Student: How does a binder grip a sheet where greasy side chains lie right beside charged ones? That is the problem posed by this site on bacterial S-adenosylmethionine decarboxylase, and the starting design is a 63-residue minibinder.

The target sequence is: MELLLDCQGCDLAVARDRKALTAYVRELVAAIDVRPFGEPRIEHFATHDPDKAGYSLVQFIETSSIVAHFVDRSGDAYIDIFSCKPFDDRVAIEVTQRSFRPRAIKALFVERDATAKSFEVATTPSVP

The starting binder is: SQEELDLVLAIMRRQLKIILAFAKEDGNSPELKELVEFQFGHYKAFMKRHGIKDVTLEEFLKQ

Predicted starting complex, target first:
């Protein structure tokens, strides 16, 4: 199961703060009831392209992962929750919305099981 | 729709690139390389379900 969240207009005070990102990851992991392996790895990637520069994070989970990148210039965020076990996508979206207060979220849901829906795209308005 | 499928593939490609950047930063961490292979395996299965040609990781990342 994989949930991909494309966020627009995230709160930059949060998205540019390593401590806030750590708190988000810990809250997200607890809320979707997954077992983290180690601490979140959070680094600011100074790319050659300033339009893409910002924090990236990786949280290992047993047989799973959370990977995200936050763009300094735009407030865009690209969050990927990949799990071998099912999790509540509504909860994951709610934690993300509360933490970053994005202007808009596009949620892409990809099932791994051949008998399930292959993918589903939804746009969820953010709470202003 | 085909536009939604193209968006999904672009997002999947971007996520693999993020993990690979971490792998390089972390001295070619075997855990991060395993994660890339695991996630790409999932993406290959997704692509197969949607009739997309089988490609290598390198070919996928260049699209």
């Amino acid at each position: 199961m994989e949930l991909l969240l494309d966020c627009q207009g995230c709160d930059l005070a949060v998205a540019r703060d390593r401590k806030a990102l750590t708190a988000y990851v810990r809250e997200l992991v607890a809320a979707i009831d997954v077992r983290p392996f180690g601490e979140p790895r959070i680094e600011h990637f100074a790319t050659h392209d300033p339009d893409k520069a910002g924090y990236s994070l990786v949280q290992f989970i047993e047989t799973s992962s959370i990977v995200a990148h936050f763009v300094d210039r735009s407030g865009d965020a690209y969050i990927d929750i990949f799990s071998c076990k099912p999790f509540d996508d509504r909860v994951a979206i709610e934690v993300t919305q509360r933490s970053f207060r994005p202007r808009a979220i596009k949620a892409l849901f990809v099932e791994r099981d051949a008998t399930a829906k292959s993918f589903e795209v939804a746009t969820t308005p953010s709470v202003p | 729709s085909q536009e939604e499928l193209d968006l999904v593939l672009a997002i999947m490609r971007r996520q693999l690139k993020i993990i690979l950047a971490f792998a390089k930063e972390d001295g070619n961490s075997p855990e991060l390389k395993e994660l890339v292979e695991f996630q790409f395996g999932h993406y290959k299965a997704f692509m197969k379900r949607h009739g997309i040609k089988d490609v290598t990781l390198e070919e996928f990342l260049k699209q």

Tutor: It has to cover the nonpolar patches without leaving buried charges unpaired, and it lays two helices across the strands. All structures and binding changes here come from computation, not measurement.

Student: What does Q39E+Y43A in helix 2 do?

Tutor: It is predicted to impair binding. Binder Q39 hydrogen-bonds to target S65 and D80, and binder Y43 to target E2. The variant has no reliable pose. An acid beside target D80 may be repelled, but losing the tyrosine could also matter. The start remains the current lead.

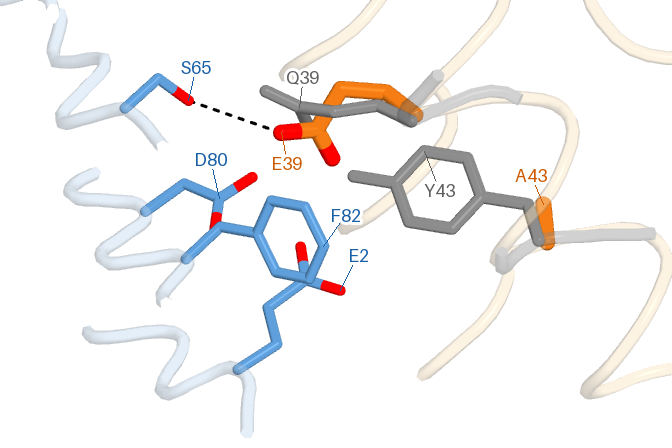
Q39E+Y43A near target E2, S65, D80 and F82, with old side chains gray, new ones orange and target residues blue. These views use one predicted model apiece and draw its polar contacts as dashes; some don't hold up in repeat predictions, and the text doesn't count them.

Student: What about H42Y, on the same helix?

Tutor: Predicted binding is about the same, so it is not kept. The histidine rests against target F82 and R112. Tyrosine keeps F82 and reaches target E2 and the V110 backbone, but binder H50 loses a hydrogen bond, so gains and losses may cancel.

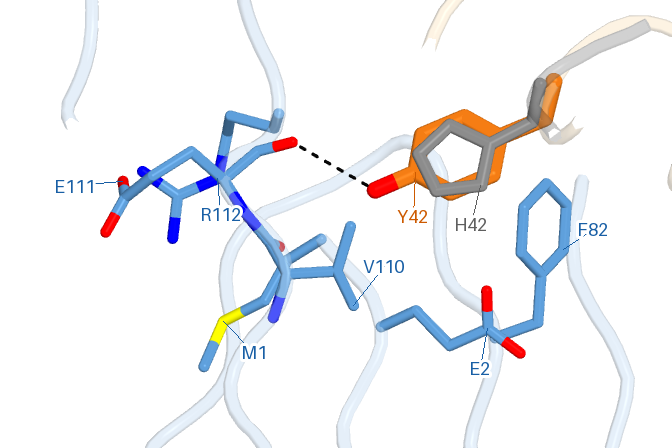
H42Y with target E2, F82, V110 and R112.

Student: And I19M+D26P+Q39D?

Tutor: That is expected to hurt. In the current lead, I19 touches target V67, and the loop residue D26 pairs with target R41. Proline removes that charge, while aspartate again puts an acid near target D80. The variant cannot be placed with confidence, and no single substitution can be blamed.

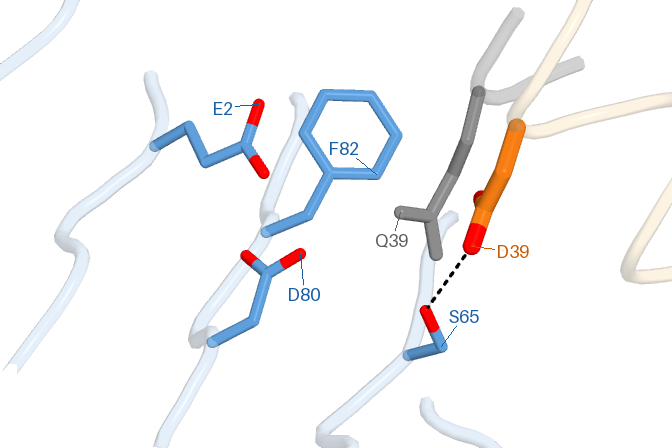
Q39D with target E2, S65, D80 and F82.

Student: How does M12H+F22M+Q39R fare?

Tutor: The modelled interaction gets stronger, and this becomes the current lead. In helix 1, H12 trades methionine's contact with target V110 for a hydrogen bond to target E2, and M22 fills the same pocket as phenylalanine, around target F45 and V58. Binder R39 still bonds to target S65 and now forms a salt bridge with target D80, although binder F38 and Y43 lose contacts. Pairing the target's acids plausibly helps, but the substitutions share the credit.

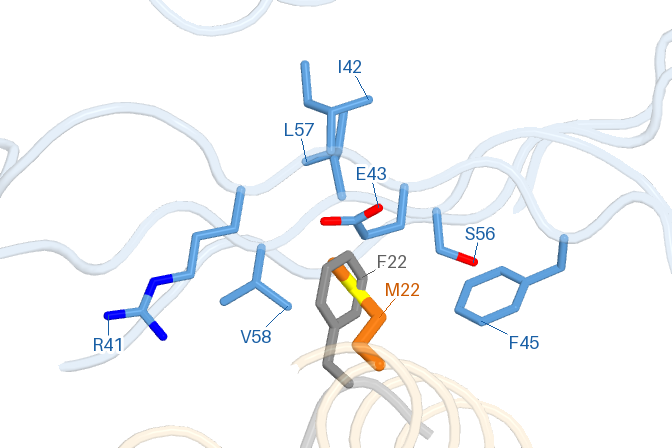
F22M among target R41, E43, F45, S56, L57 and V58.

Student: What happens with A45E in helix 2?

Tutor: The modelled interaction hardly changes, and the current lead stays. Neither alanine nor glutamate makes a lasting contact with the target, so the new charge probably just meets water.

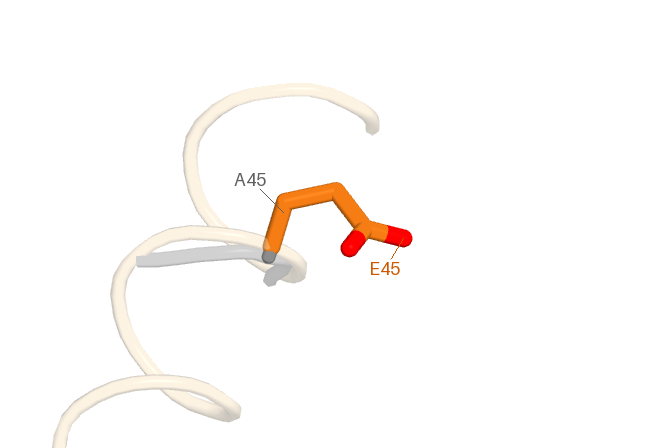
A45E, with no target residue near enough to draw.

Student: And F46Y next door?

Tutor: It is expected to make little difference and is not adopted. Either ring lies against target V110, and the added hydroxyl finds no partner on the target.

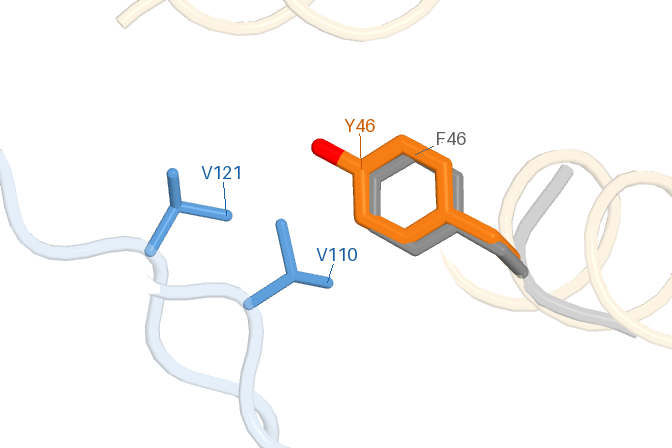
F46Y with target V110 and V121.

Student: What does R14F do in helix 1?

Tutor: Predicted binding stays level, so arginine remains. It forms a salt bridge with target D6 and leans on target Y78. Phenylalanine gives up the bridge but touches target K52, H69 and Y78, so the extra packing may compensate.

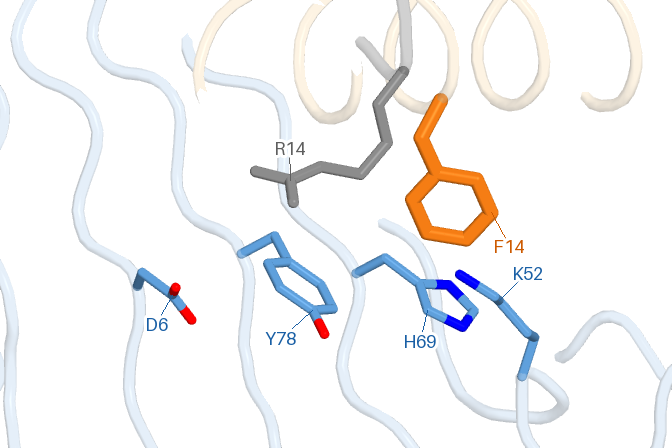
R14F with target D6, K52, H69 and Y78.

Student: What about I19F+R49W?

Tutor: The pair is predicted to impair binding greatly, and no dependable pose emerges. Binder I19 sits on target V67, while binder R49 hydrogen-bonds to the backbone of target E111 and R112. A ring may crowd the first site, and tryptophan is unlikely to reproduce arginine's bonds at the second.

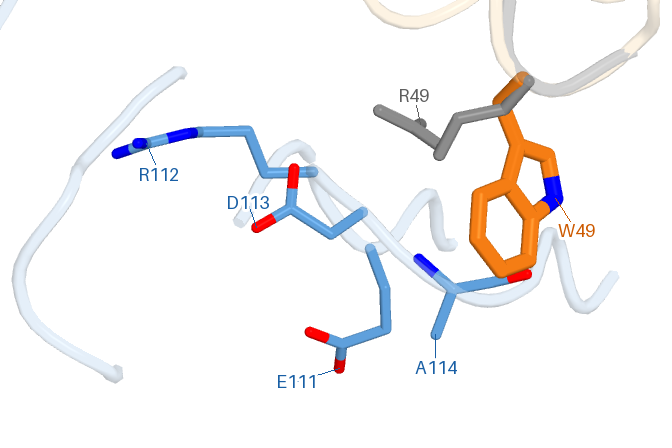
R49W overlaid on the current lead's pose, with target E111, R112, D113 and A114.

Student: And M22W+E31K+R39W?

Tutor: The modelled interaction gets much weaker. Binder M22 occupies a pocket, R39 pairs with target D80, and E31 only grazes target R41 and F60. With no trustworthy pose, I can only infer that the tryptophans are too bulky or that losing the salt bridge is costly. The lysine may contribute too.

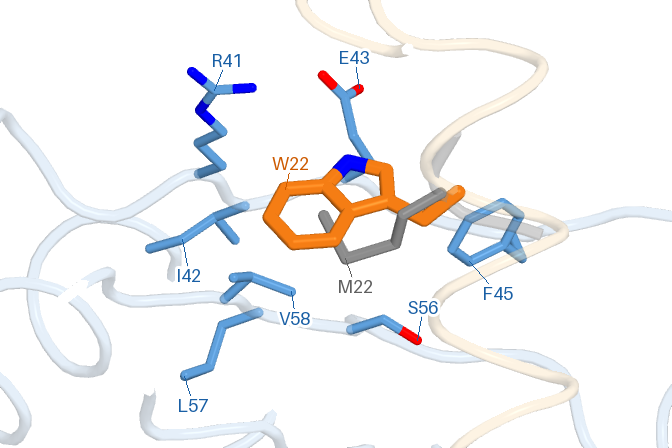
M22W overlaid on the current lead's pose, with target R41, E43, F45 and V58.

Student: How about I18V+L35R, one on each helix?

Tutor: It is expected to hurt badly. Binder I18 covers target V67 and H69, and binder L35 covers target F60 and S65. Valine shortens one nonpolar contact, and arginine brings a charge to the other. Either could be responsible, as the variant's placement is uncertain.

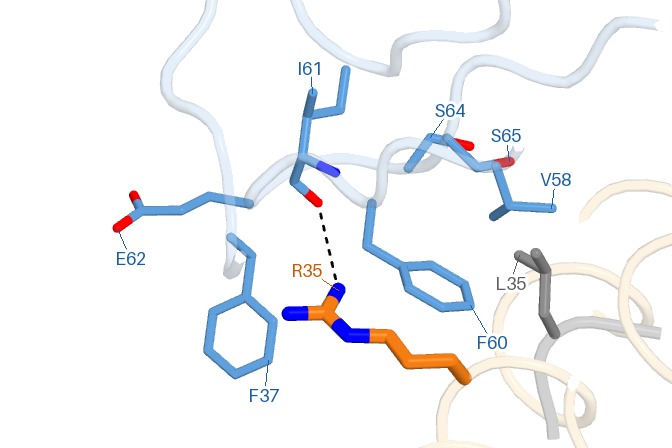
L35R with target V58, F60, S64 and S65.

Student: What does F46L do?

Tutor: Predicted binding is essentially unchanged, and phenylalanine stays. Leucine only brushes target V110, but binder F38 regains target F82 and binder H50 bonds to target S118. Together with the tyrosine variant, this suggests a tolerant position.

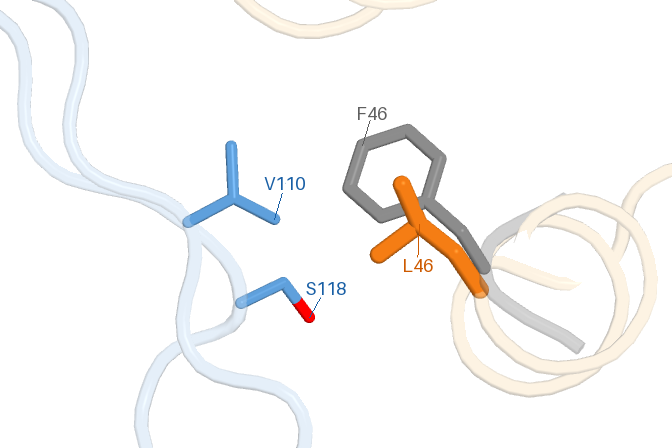
F46L with target V110 and S118.

Student: And Q15T in helix 1?

Tutor: It is predicted to improve binding and joins the current lead. Glutamine bonds to the backbone of target V67 and merely touches target D80. Threonine packs against both and hydrogen-bonds to D80, while binder R39 gains a salt bridge with target E2. A methyl and a hydroxyl seem well suited to a spot where a valine adjoins an acid.

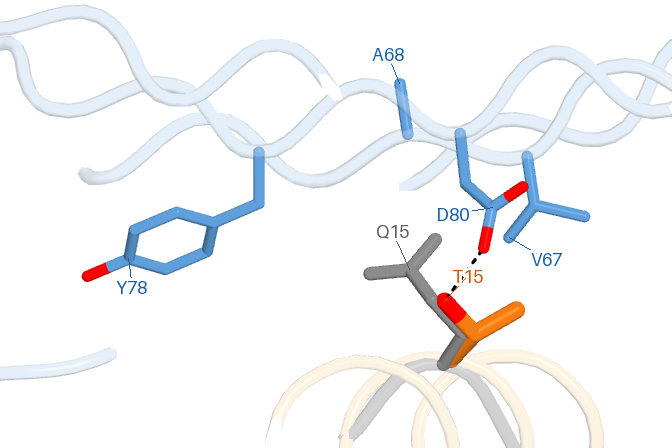
Q15T with target V67, A68, Y78 and D80.

Student: What happens with Y43W in helix 2?

Tutor: The modelled interaction gets weaker. Both rings only skim target E2, but with tryptophan, binder R39 loses its bond to the target S65 backbone, and binder F38 and H50 lose contacts. The larger ring may shift how the helix sits.

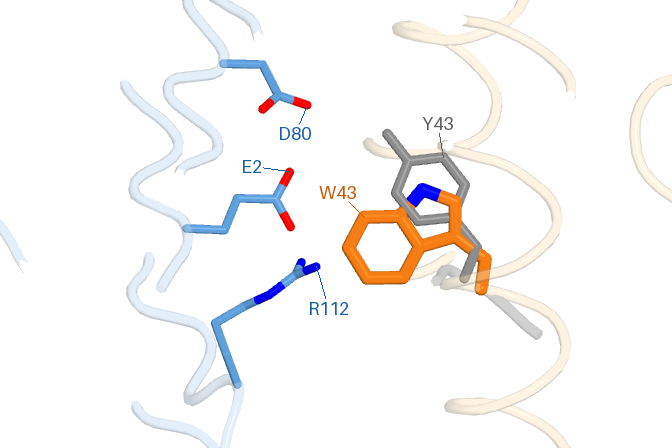
Y43W with target E2, D80 and R112.

Student: What about L7A in helix 1?

Tutor: It is expected to be neutral and is not carried forward. Leucine touches target L108 and alanine makes no steady contact, so that bit of packing appears dispensable.

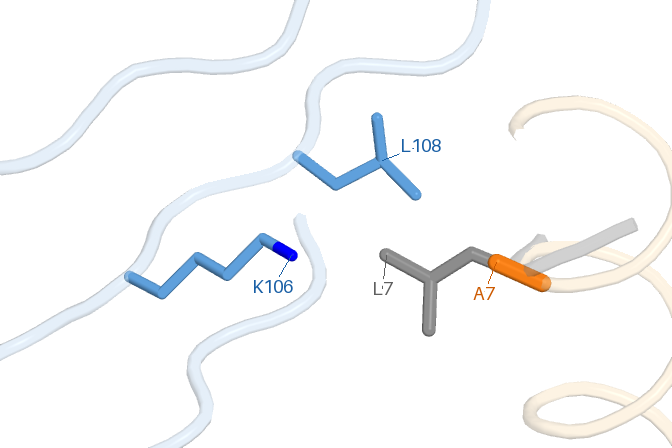
L7A with target K106 and L108.

Student: And E31N, early in helix 2?

Tutor: That is expected to hurt. Both side chains make only glancing contact with target R41 and F60, so the contacts do not explain it. A longer-range attraction between the glutamate and target R41 is one possibility.

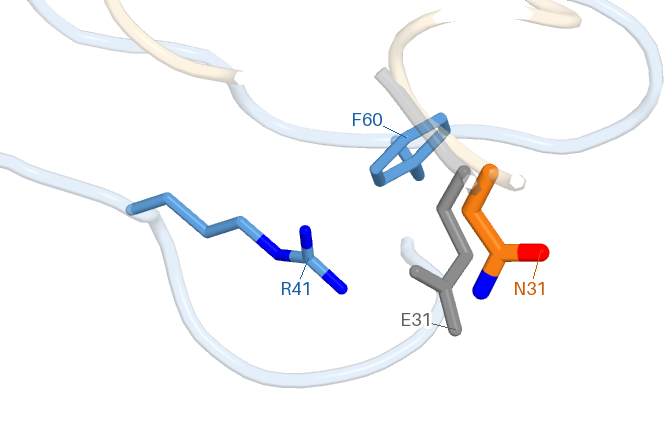
E31N with target R41 and F60.

Student: How does E25K+V55M fare?

Tutor: It is expected to help, and both substitutions enter the current lead. At the end of helix 1, E25 touches target F45. Lysine keeps that contact, lies against target E43 and hydrogen-bonds to the target H44 backbone. A positive charge should suit that acidic neighbor. Binder loop position 55 makes no steady contact either way, so lysine is the likelier cause, though no variant isolates it.

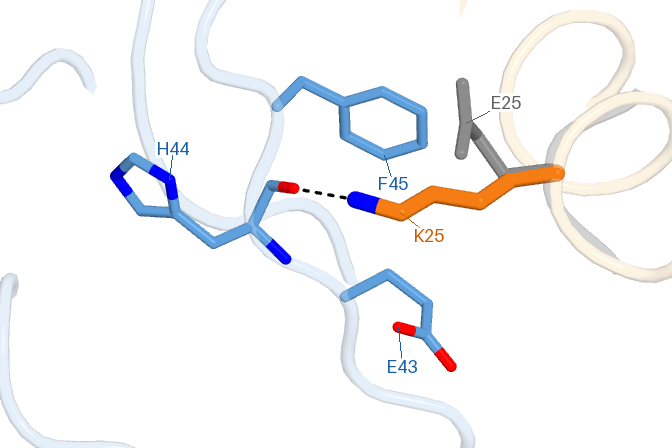
E25K with target E43, H44 and F45.

Student: What does L32M+L35Y+F38L do to helix 2?

Tutor: It is predicted to impair binding severely. Binder M32 keeps target F60 but loses target V58, and L38 gives up phenylalanine's contacts with target S64 and F82. Y35 adds a hydrogen bond to target S65, yet binder K25, S29 and R39 lose hydrogen bonds. The original shapes seem to seat this helix better, though their effects cannot be separated.

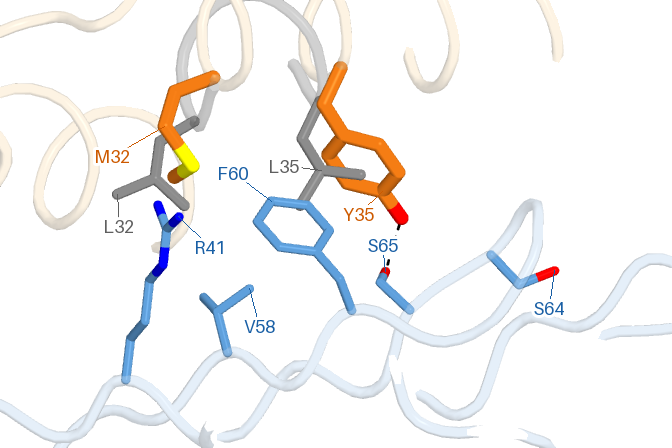
L32M+L35Y with target R41, V58, F60, S64 and S65.

Student: And E4K, near the start of helix 1?

Tutor: The modelled interaction gets stronger, making this the current lead. The glutamate has no steady contact by this stage, whereas lysine lies against target F119 and V121. No salt bridge appears, so its long hydrocarbon stem may be what helps.

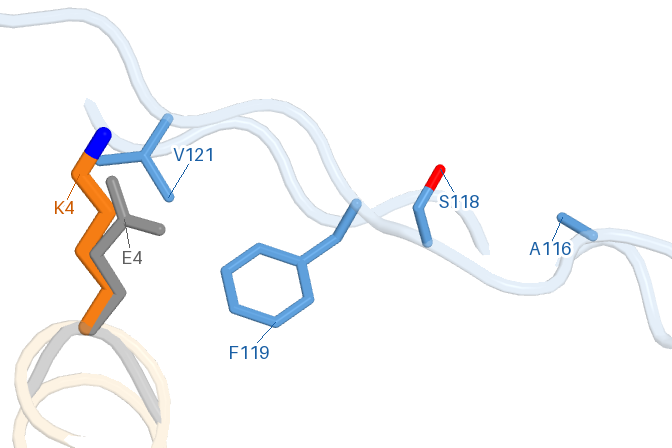
E4K with target A116, S118, F119 and V121.

Student: What about H42Y+A45E together?

Tutor: Predicted binding is about the same, as with each alone, and neither is kept. Tyrosine retains histidine's contact with target F82 and adds target R112, which the glutamate just grazes. Binder M22 meanwhile loses touch with target L57.

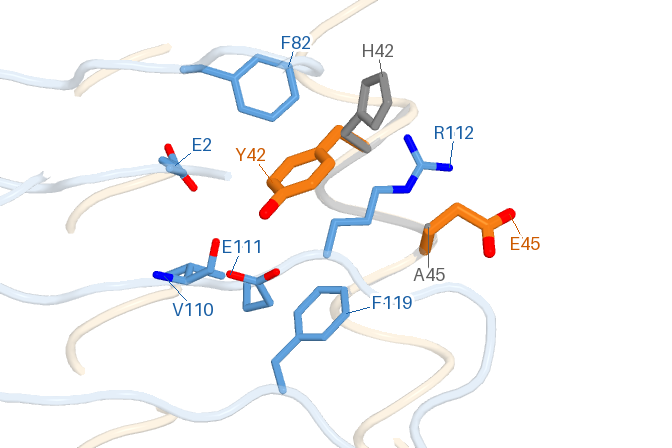
H42Y+A45E with target E2, F82, V110 and R112.

Student: Which design comes out best overall?

Tutor: The one carrying E4K+M12H+Q15T+F22M+E25K+Q39R+V55M. It is predicted to bind far better than the start, and its interface is modelled with confidence.

Its sequence is: SQEKLDLVLAIHRRTLKIILAMAKKDGNSPELKELVEFRFGHYKAFMKRHGIKDMTLEEFLKQ

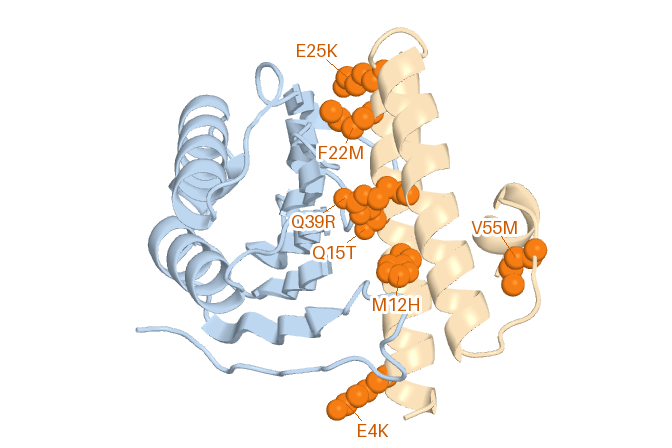
The whole final complex, with the target pale blue, the binder pale orange and side chains that differ from the start as orange spheres.

Student: So what does this target want from a binder?

Tutor: The predictions favor polar partners for its charges, set within close nonpolar packing. Binder H12, T15 and R39 supply hydrogen bonds or positive charge to target E2 and D80. Binder K25 lies by target E43, and binder D26 pairs with target R41. For packing, they favor medium-sized nonpolar side chains: I18 and I19 over target V67, M22 in the pocket by target F45, and L32 and L35 over target F60. Binder F38 covers target F82, and the long K4 reaches target F119. Binder positions 7, 14, 42, 45 and 46 tolerate the substitutions tried.

The predictions disfavor tryptophan at binder position 43 and asparagine at 31. They also argue against acids or tryptophan at 39, phenylalanine at 19, tryptophan at 22 or 49, and arginine or tyrosine at 35, though those warnings all come from variants with several substitutions.